# A nanobody against bacterial dihydrofolate reductase

How does a protein grip a surface where oily side chains, charges and exposed backbone lie side by side? This site on bacterial dihydrofolate reductase poses that problem: covering nonpolar atoms pays, but polar groups stripped of water need new partners.

Target: MNISLIAAMGKNRVIGKDNKMMWHLPLEFKHFKELTTGHCIVLGRKNYESIGRLLPNRTNIIVTRNKDYHVEGAIIVNSLEAAIDYAKTHDEKELFITGGGEIYRQALLKAKKIYLTEVDFDEPGDVYFPQIDETQYSIKKLKEEPASEKNPLAWKAYLLERR

Starting nanobody: QVQLVESGGALVQPGGSLRLSCAASGFTVSSGAMRWYRQAPGKEREWVAGMGYYEEENSYEDSVKGRFTISRDDARNTVYLQMNSLKPEDTAVYYCNVVYRREYWGQGTQVTVSS

Predicted starting complex, target first:
């Protein structure tokens, strides 16, 4: 089973502010949906609560140390390792780590792949993607979208694979 | 030129209701990440509500859940904050906020809840 991170971040590595994403980028979200649909996804409790519902057509695995935490239709685990074990025992081929910042930090060295979108945005936030030593990865551009009325921020999506 | 103009702030009694409007120009509200913030006297500005997009629902700060509703009217290019069951603790200047190419703020509208 392979472990992949998937994230969109600004130039300053910002990924969120005040329980929301920093931007509204429909084609970038479509890219995320296309990659993750049909897979197990792992997210921290705060990240799940900021979304406000289960992401459809994906197995939602929520990481929390709160033993009383329950969401109907979700898998609740107490660690990233428990999330990985659940995905392995349920025949997952590619497990996606979808955030937030703490879960990304825990998973970074375990992941072979990082699907990383760089957004042309640098305003401050309160959640950030961890730093990456890019010399440890081969980097391939997957897509890009220029700024327009319906896509207000230019972005480039990359696949980083561990050498 | 992106501009946000809030309106609808007023003096209301506890338990009352009020609807704030945020008229936007220079962009289409469906293309921006729209939010409401508030700042009470002597306090830092705090997030209140955010529009949900894609598979996300609208989101709210815990103290306003079930009382406040954010909504959008694309034809009028306007975002609303419906505030019900108002409490003295809701007294603040309310700000509309958007991320569209950059972060932009309105000038705010005063809401006062007083018996």

Every structure and outcome here is computed, and none is measured in an assay. Numbering runs sequentially along each chain rather than by an antibody scheme. Each trial mutates the parent sequence, the best nanobody so far, and is compared with it.

## CDR3 and CDR1

Q: Val99, in the binder's CDR3 loop, rests against target Met22 and Phe121. Does Val99Trp do anything to predicted binding?

A: Yes, it greatly strengthens predicted binding and joins the parent sequence. Tryptophan keeps both partners and reaches target Glu123, so its broad ring probably covers surface that valine cannot.

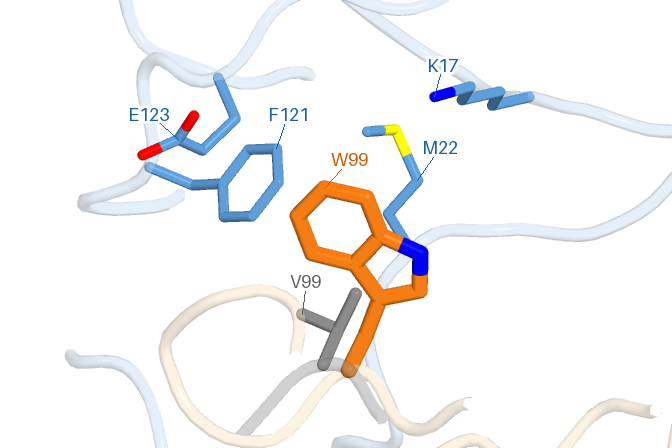
Val99Trp, with the old side chain gray, the new one orange, and target Met22, Phe121 and Glu123 blue. In every panel, a dashed line is a polar contact in that particular model; the description keeps to bonds found in a majority of the models.

Q: In CDR1, Gly32 grazes target His24 and Ala33 meets target Trp23, while Trp99 holds its new patch. Up, down or flat: binding after Gly32Ala + Ala33Leu + Trp99Val?

A: Far down in the prediction, with no reliable placement of the binder. Giving up tryptophan plausibly contributes, but the mutations are not separated.

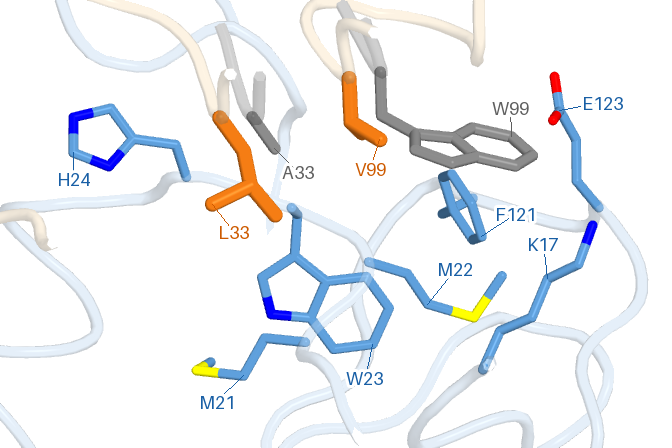
Trp99Val and Ala33Leu near target Met22, Trp23 and Phe121.

Q: CDR1's Arg35 forms a salt bridge with target Asp18 and hydrogen-bonds to the target backbone at Lys17, Lys20 and Met21. Which word fits Arg35Glu: stronger or weaker?

A: Much weaker, as modelled, and no convincing complex emerges. Glutamate cannot donate those hydrogen bonds and probably repels Asp18.

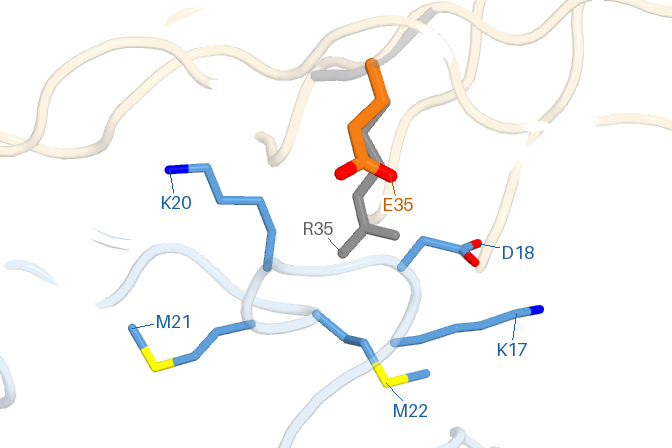
Arg35Glu laid onto the parent's pose, near target Lys17, Asp18, Lys20 and Met21.

Q: Binder Gly32 only brushes target His24. If we make Gly32Pro, do we lose affinity?

A: Yes, predicted affinity falls steeply, and the binder's position becomes uncertain. So slight a contact explains little; the loop may need glycine's small size or flexibility.

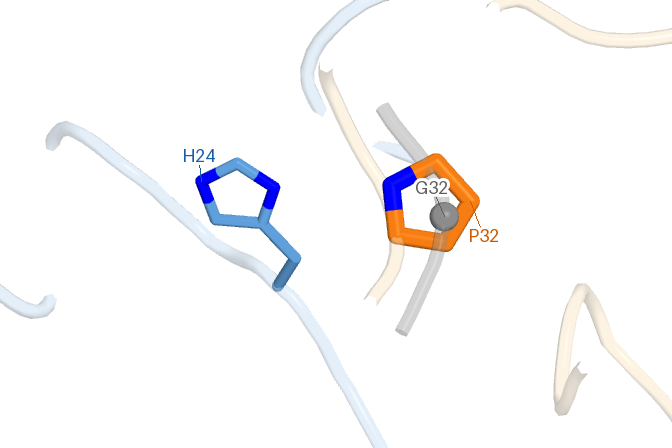
Gly32Pro overlaid on the parent's pose, beside target His24.

## CDR1 and CDR2

Q: Binder Arg35 holds the target's Asp18 loop. In CDR2, Gly52 skims target Lys20, while Glu55 pairs with target Arg58 and touches target Lys33, Leu55 and Pro56. Suppose we introduce Arg35Phe + Gly52Ala + Glu55Arg: what happens?

A: Binding is expected to weaken greatly, and no dependable pose remains. Losing arginine's hydrogen bonds and placing a positive charge near Arg58 could both hurt.

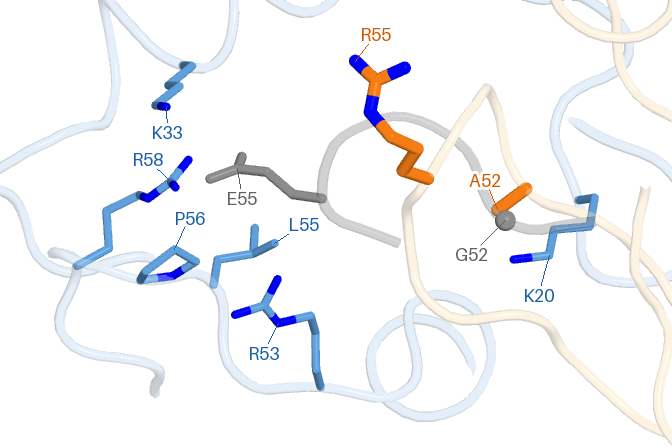
Glu55Arg and Gly52Ala on the parent's pose, with target Lys20, Lys33 and Arg58.

Q: Consider binder Arg35 again, bonded to target Asp18 and the nearby backbone. Does Arg35Tyr change binding at all?

A: Yes, it weakens predicted binding. Tyrosine lies against target Lys20 and keeps the Met21 backbone bond, but loses arginine's other polar links. A neutral donor apparently replaces arginine only in part.

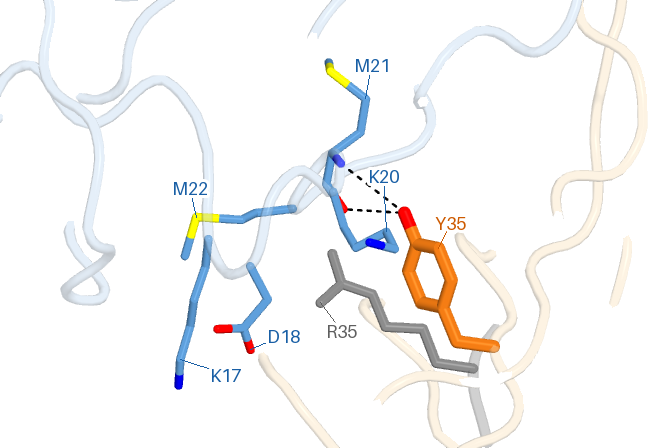
Arg35Tyr beside target Asp18, Lys20 and Met21.

Q: Binder Ala33 touches target Trp23. In CDR2, Glu56 pairs with target Lys20 and touches Ile51, while Glu57 bonds through its backbone to both and rests on target Gly52 and Arg53. Up, down or flat after Ala33Leu + Glu56Phe + Glu57Pro?

A: Up, by prediction, and all three are carried forward. Leu33 spans target Met21 through His24, Phe56 meets target Phe29, Ile51 and Leu55, and Pro57 stays on target Gly52 and Arg53. Added nonpolar contact may outweigh the lost polar bonds, though no single mutation can claim the gain.

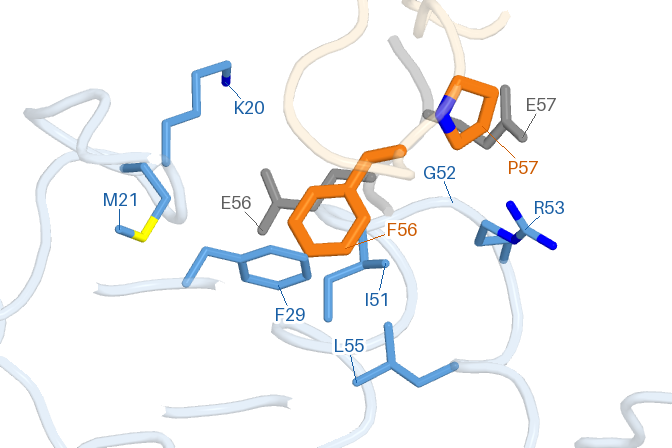
Glu57Pro and Glu56Phe among target Phe29, Ile51, Arg53 and Leu55.

Q: Binder Ser31 bonds through its backbone to target His24. Binder Tyr54 lies along target His24, Leu25, Pro26 and Phe29, hydrogen-bonding to Leu25's backbone, and binder Glu55 forms salt bridges with target Lys33 and Arg58. Is Ser31Tyr + Tyr54Phe + Glu55Asp stronger or weaker?

A: Weaker, as computed. Tyr31 reaches target Glu149 and Lys150, but Phe54 lacks the hydrogen bond and the shorter Asp55 loses the salt bridges. Those losses probably dominate.

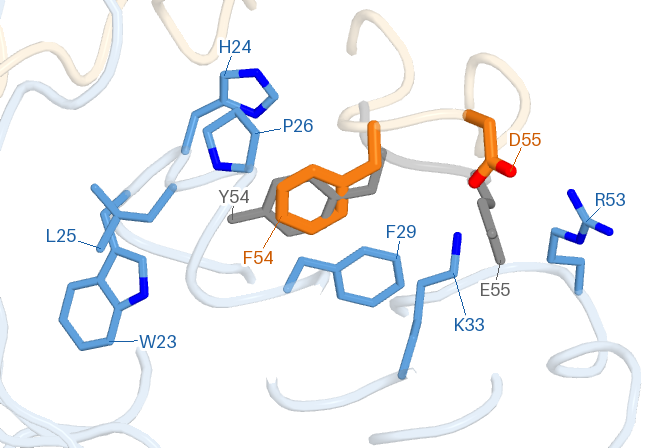
Tyr54Phe and Glu55Asp with target Leu25, Phe29, Lys33 and Arg53.

## CDR2 and the other binding loops

Q: Binder Tyr54 bonds to target Leu25, and binder Trp99 covers target Met22, Phe121 and Glu123. If we make Tyr54Phe + Trp99Val, do we lose affinity?

A: Yes, predicted affinity drops sharply, leaving no trustworthy pose. Removing the hydroxyl and the large ring plausibly loosens separate parts of the interface.

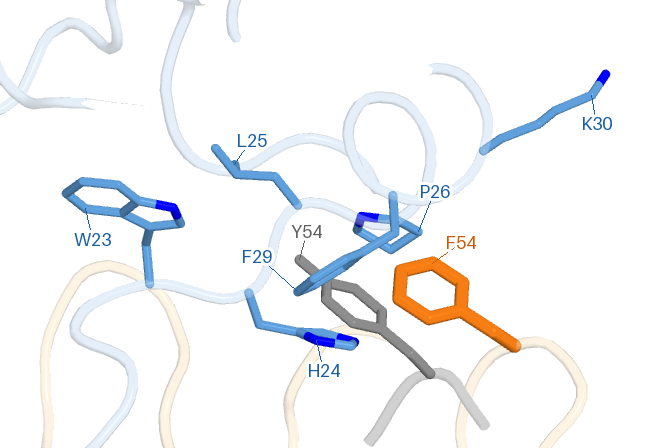
Tyr54Phe near target His24, Leu25, Pro26 and Phe29.

Q: Suppose Tyr54Phe comes alone, deleting only the hydroxyl that bonds to target Leu25. What happens to binding?

A: It is predicted to weaken greatly. The ring keeps target Phe29 but loses His24, Leu25 and Pro26, suggesting that a bond to this backbone helps seat CDR2.

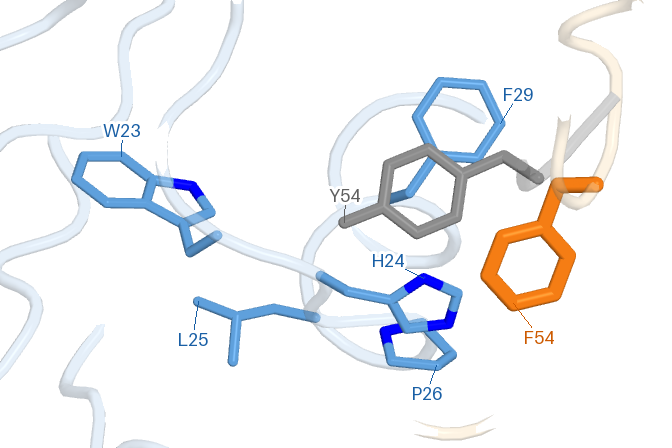
Tyr54Phe beside target Trp23, His24, Leu25, Pro26 and Phe29.

Q: Binder Gly32 grazes target His24, and CDR3's Arg102 leans on target Glu123. Does Gly32Ser + Arg102Trp make any difference?

A: Yes, modelled binding is much weaker. The contacts are essentially unchanged and do not explain it. Altered loop geometry or lost positive charge near Glu123 might.

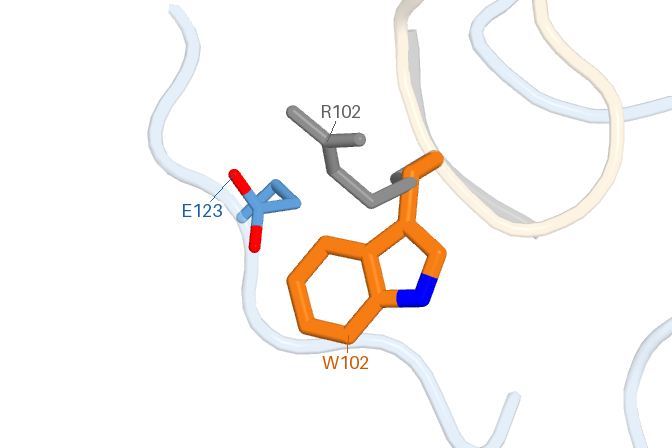
Arg102Trp beside target Glu123.

Q: Binder Tyr54 still bonds to target Leu25, and binder Phe56 nestles against target Phe29, Ile51 and Leu55. Up, down or flat after Tyr54Val + Phe56Asp?

A: Up in the prediction, and both enter the parent sequence. Val54 touches target Pro26 and Phe29, while Asp56 keeps Ile51 and forms a salt bridge with target Arg53. Binder Tyr53 now supplies the bond to Leu25's backbone, which may explain why losing the hydroxyl is tolerated here but not with phenylalanine. Neither mutation is tested alone.

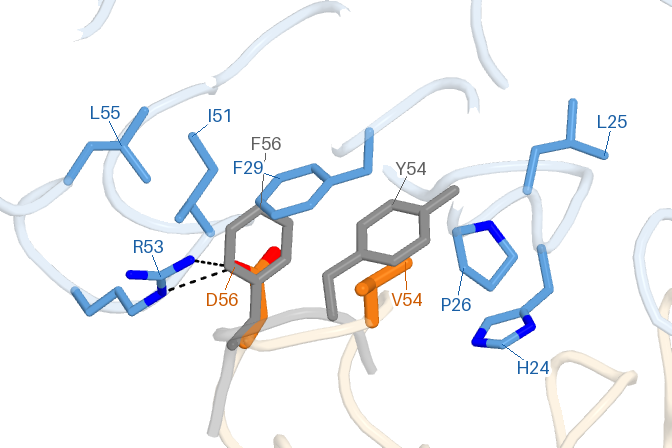
Tyr54Val and Phe56Asp with target Pro26, Phe29, Ile51 and Arg53.

Q: Binder Ser31 lightly touches target His24 and the Glu149 loop. Binder Tyr53 bonds to target Leu25 amid Met21, Trp23, His24 and Phe29, and binder Glu55 pairs with target Lys33. Stronger or weaker with Ser31Gln + Tyr53Trp + Glu55Tyr?

A: Far weaker, the prediction says, with no settled placement. Losing Tyr53's hydroxyl and Glu55's charge are both plausible causes.

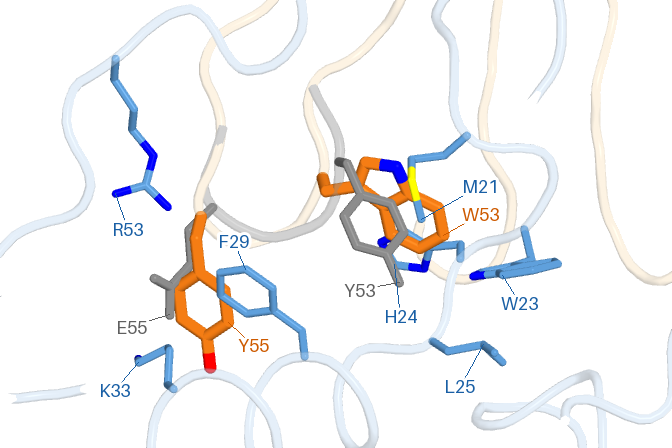
Tyr53Trp and Glu55Tyr on the parent's pose, with target Trp23, Leu25, Phe29 and Lys33.

Q: Binder Gly32 skims target His24, and binder Val54 meets target Pro26 and Phe29. Does Gly32Ala + Val54Tyr cost affinity?

A: Yes, predicted affinity falls a long way. Both positions keep their partners, but Tyr54 does not regain its Leu25 bond, and binder Ser30 loses its backbone bond to His24. Alanine may distort CDR1, or tyrosine may no longer fit.

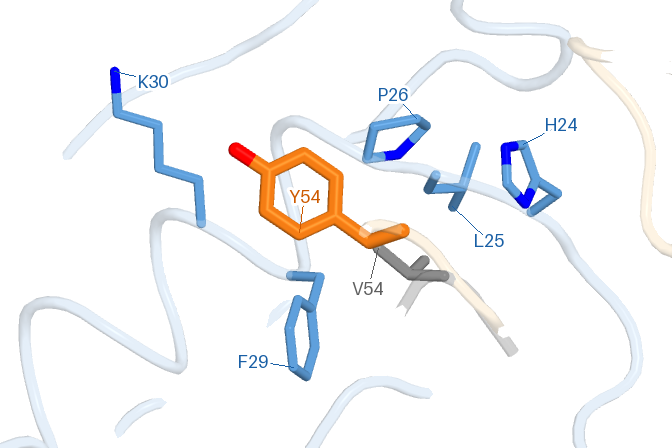
Val54Tyr near target Leu25, Pro26 and Phe29.

Q: Binder Ser31 brushes target His24 and the Glu149 loop, binder Tyr53 bonds to target Leu25, and CDR3's Tyr100 touches target Pro152 and bonds to Glu149's backbone. Suppose we introduce Ser31Tyr + Tyr53Phe + Tyr100Arg: what follows?

A: Binding is expected to weaken greatly, and the complex cannot be modelled with confidence. Phenylalanine's missing hydroxyl is a reasonable suspect, though the other mutations may contribute.

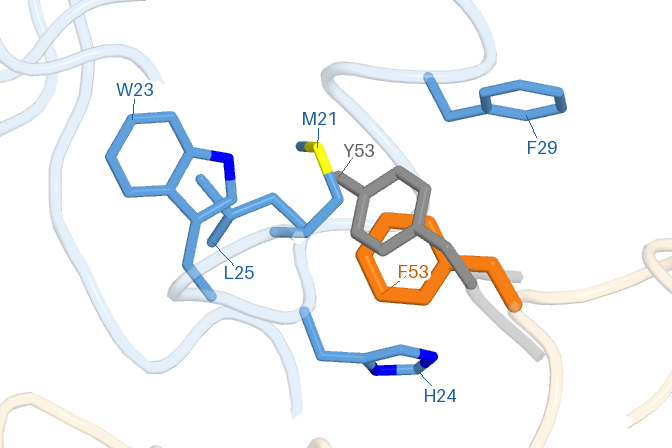
Tyr53Phe overlaid on the parent's pose, near target Met21, Trp23, Leu25 and Phe29.

## The whole interface

The best design carries Ala33Leu + Tyr54Val + Glu56Asp + Glu57Pro + Val99Trp and is predicted to bind far better than the starting nanobody.

Final sequence: QVQLVESGGALVQPGGSLRLSCAASGFTVSSGLMRWYRQAPGKEREWVAGMGYVEDPNSYEDSVKGRFTISRDDARNTVYLQMNSLKPEDTAVYYCNVWYRREYWGQGTQVTVSS

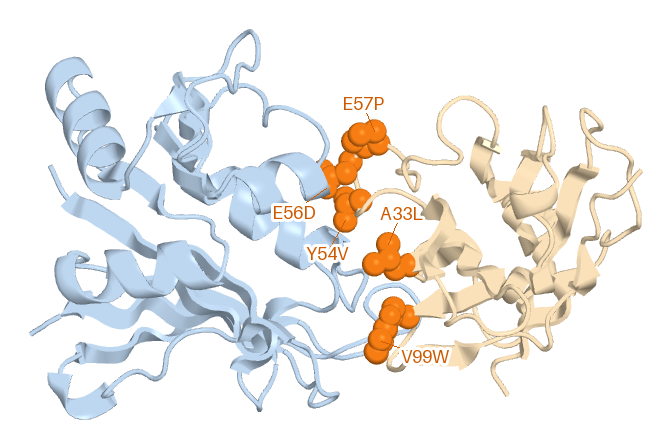
The final complex, with the target pale blue, the binder pale orange and side chains that differ from the start as orange spheres.

What does this target want? The predictions favor nonpolar cover over its Met21 to Trp23 stretch and Phe121, from tryptophan at binder position 99 and, less certainly, leucine at 33. They also favor hydrogen-bond donors facing its backbone: binder Arg35 toward target Met21, and a CDR2 tyrosine, finally Tyr53, toward target Leu25. Acidic side chains at binder positions 55 and 56 complement target Lys33 and Arg53, flanked by compact Val54 and Pro57, although that evidence comes from combined mutations.

The predictions argue against shrinking binder Trp99, making position 35 acidic or aromatic, or leaving target Leu25's backbone without a partner. They also favor keeping binder Gly32: it scarcely meets the target, yet every variant that replaces it fares far worse, with only proline tested alone.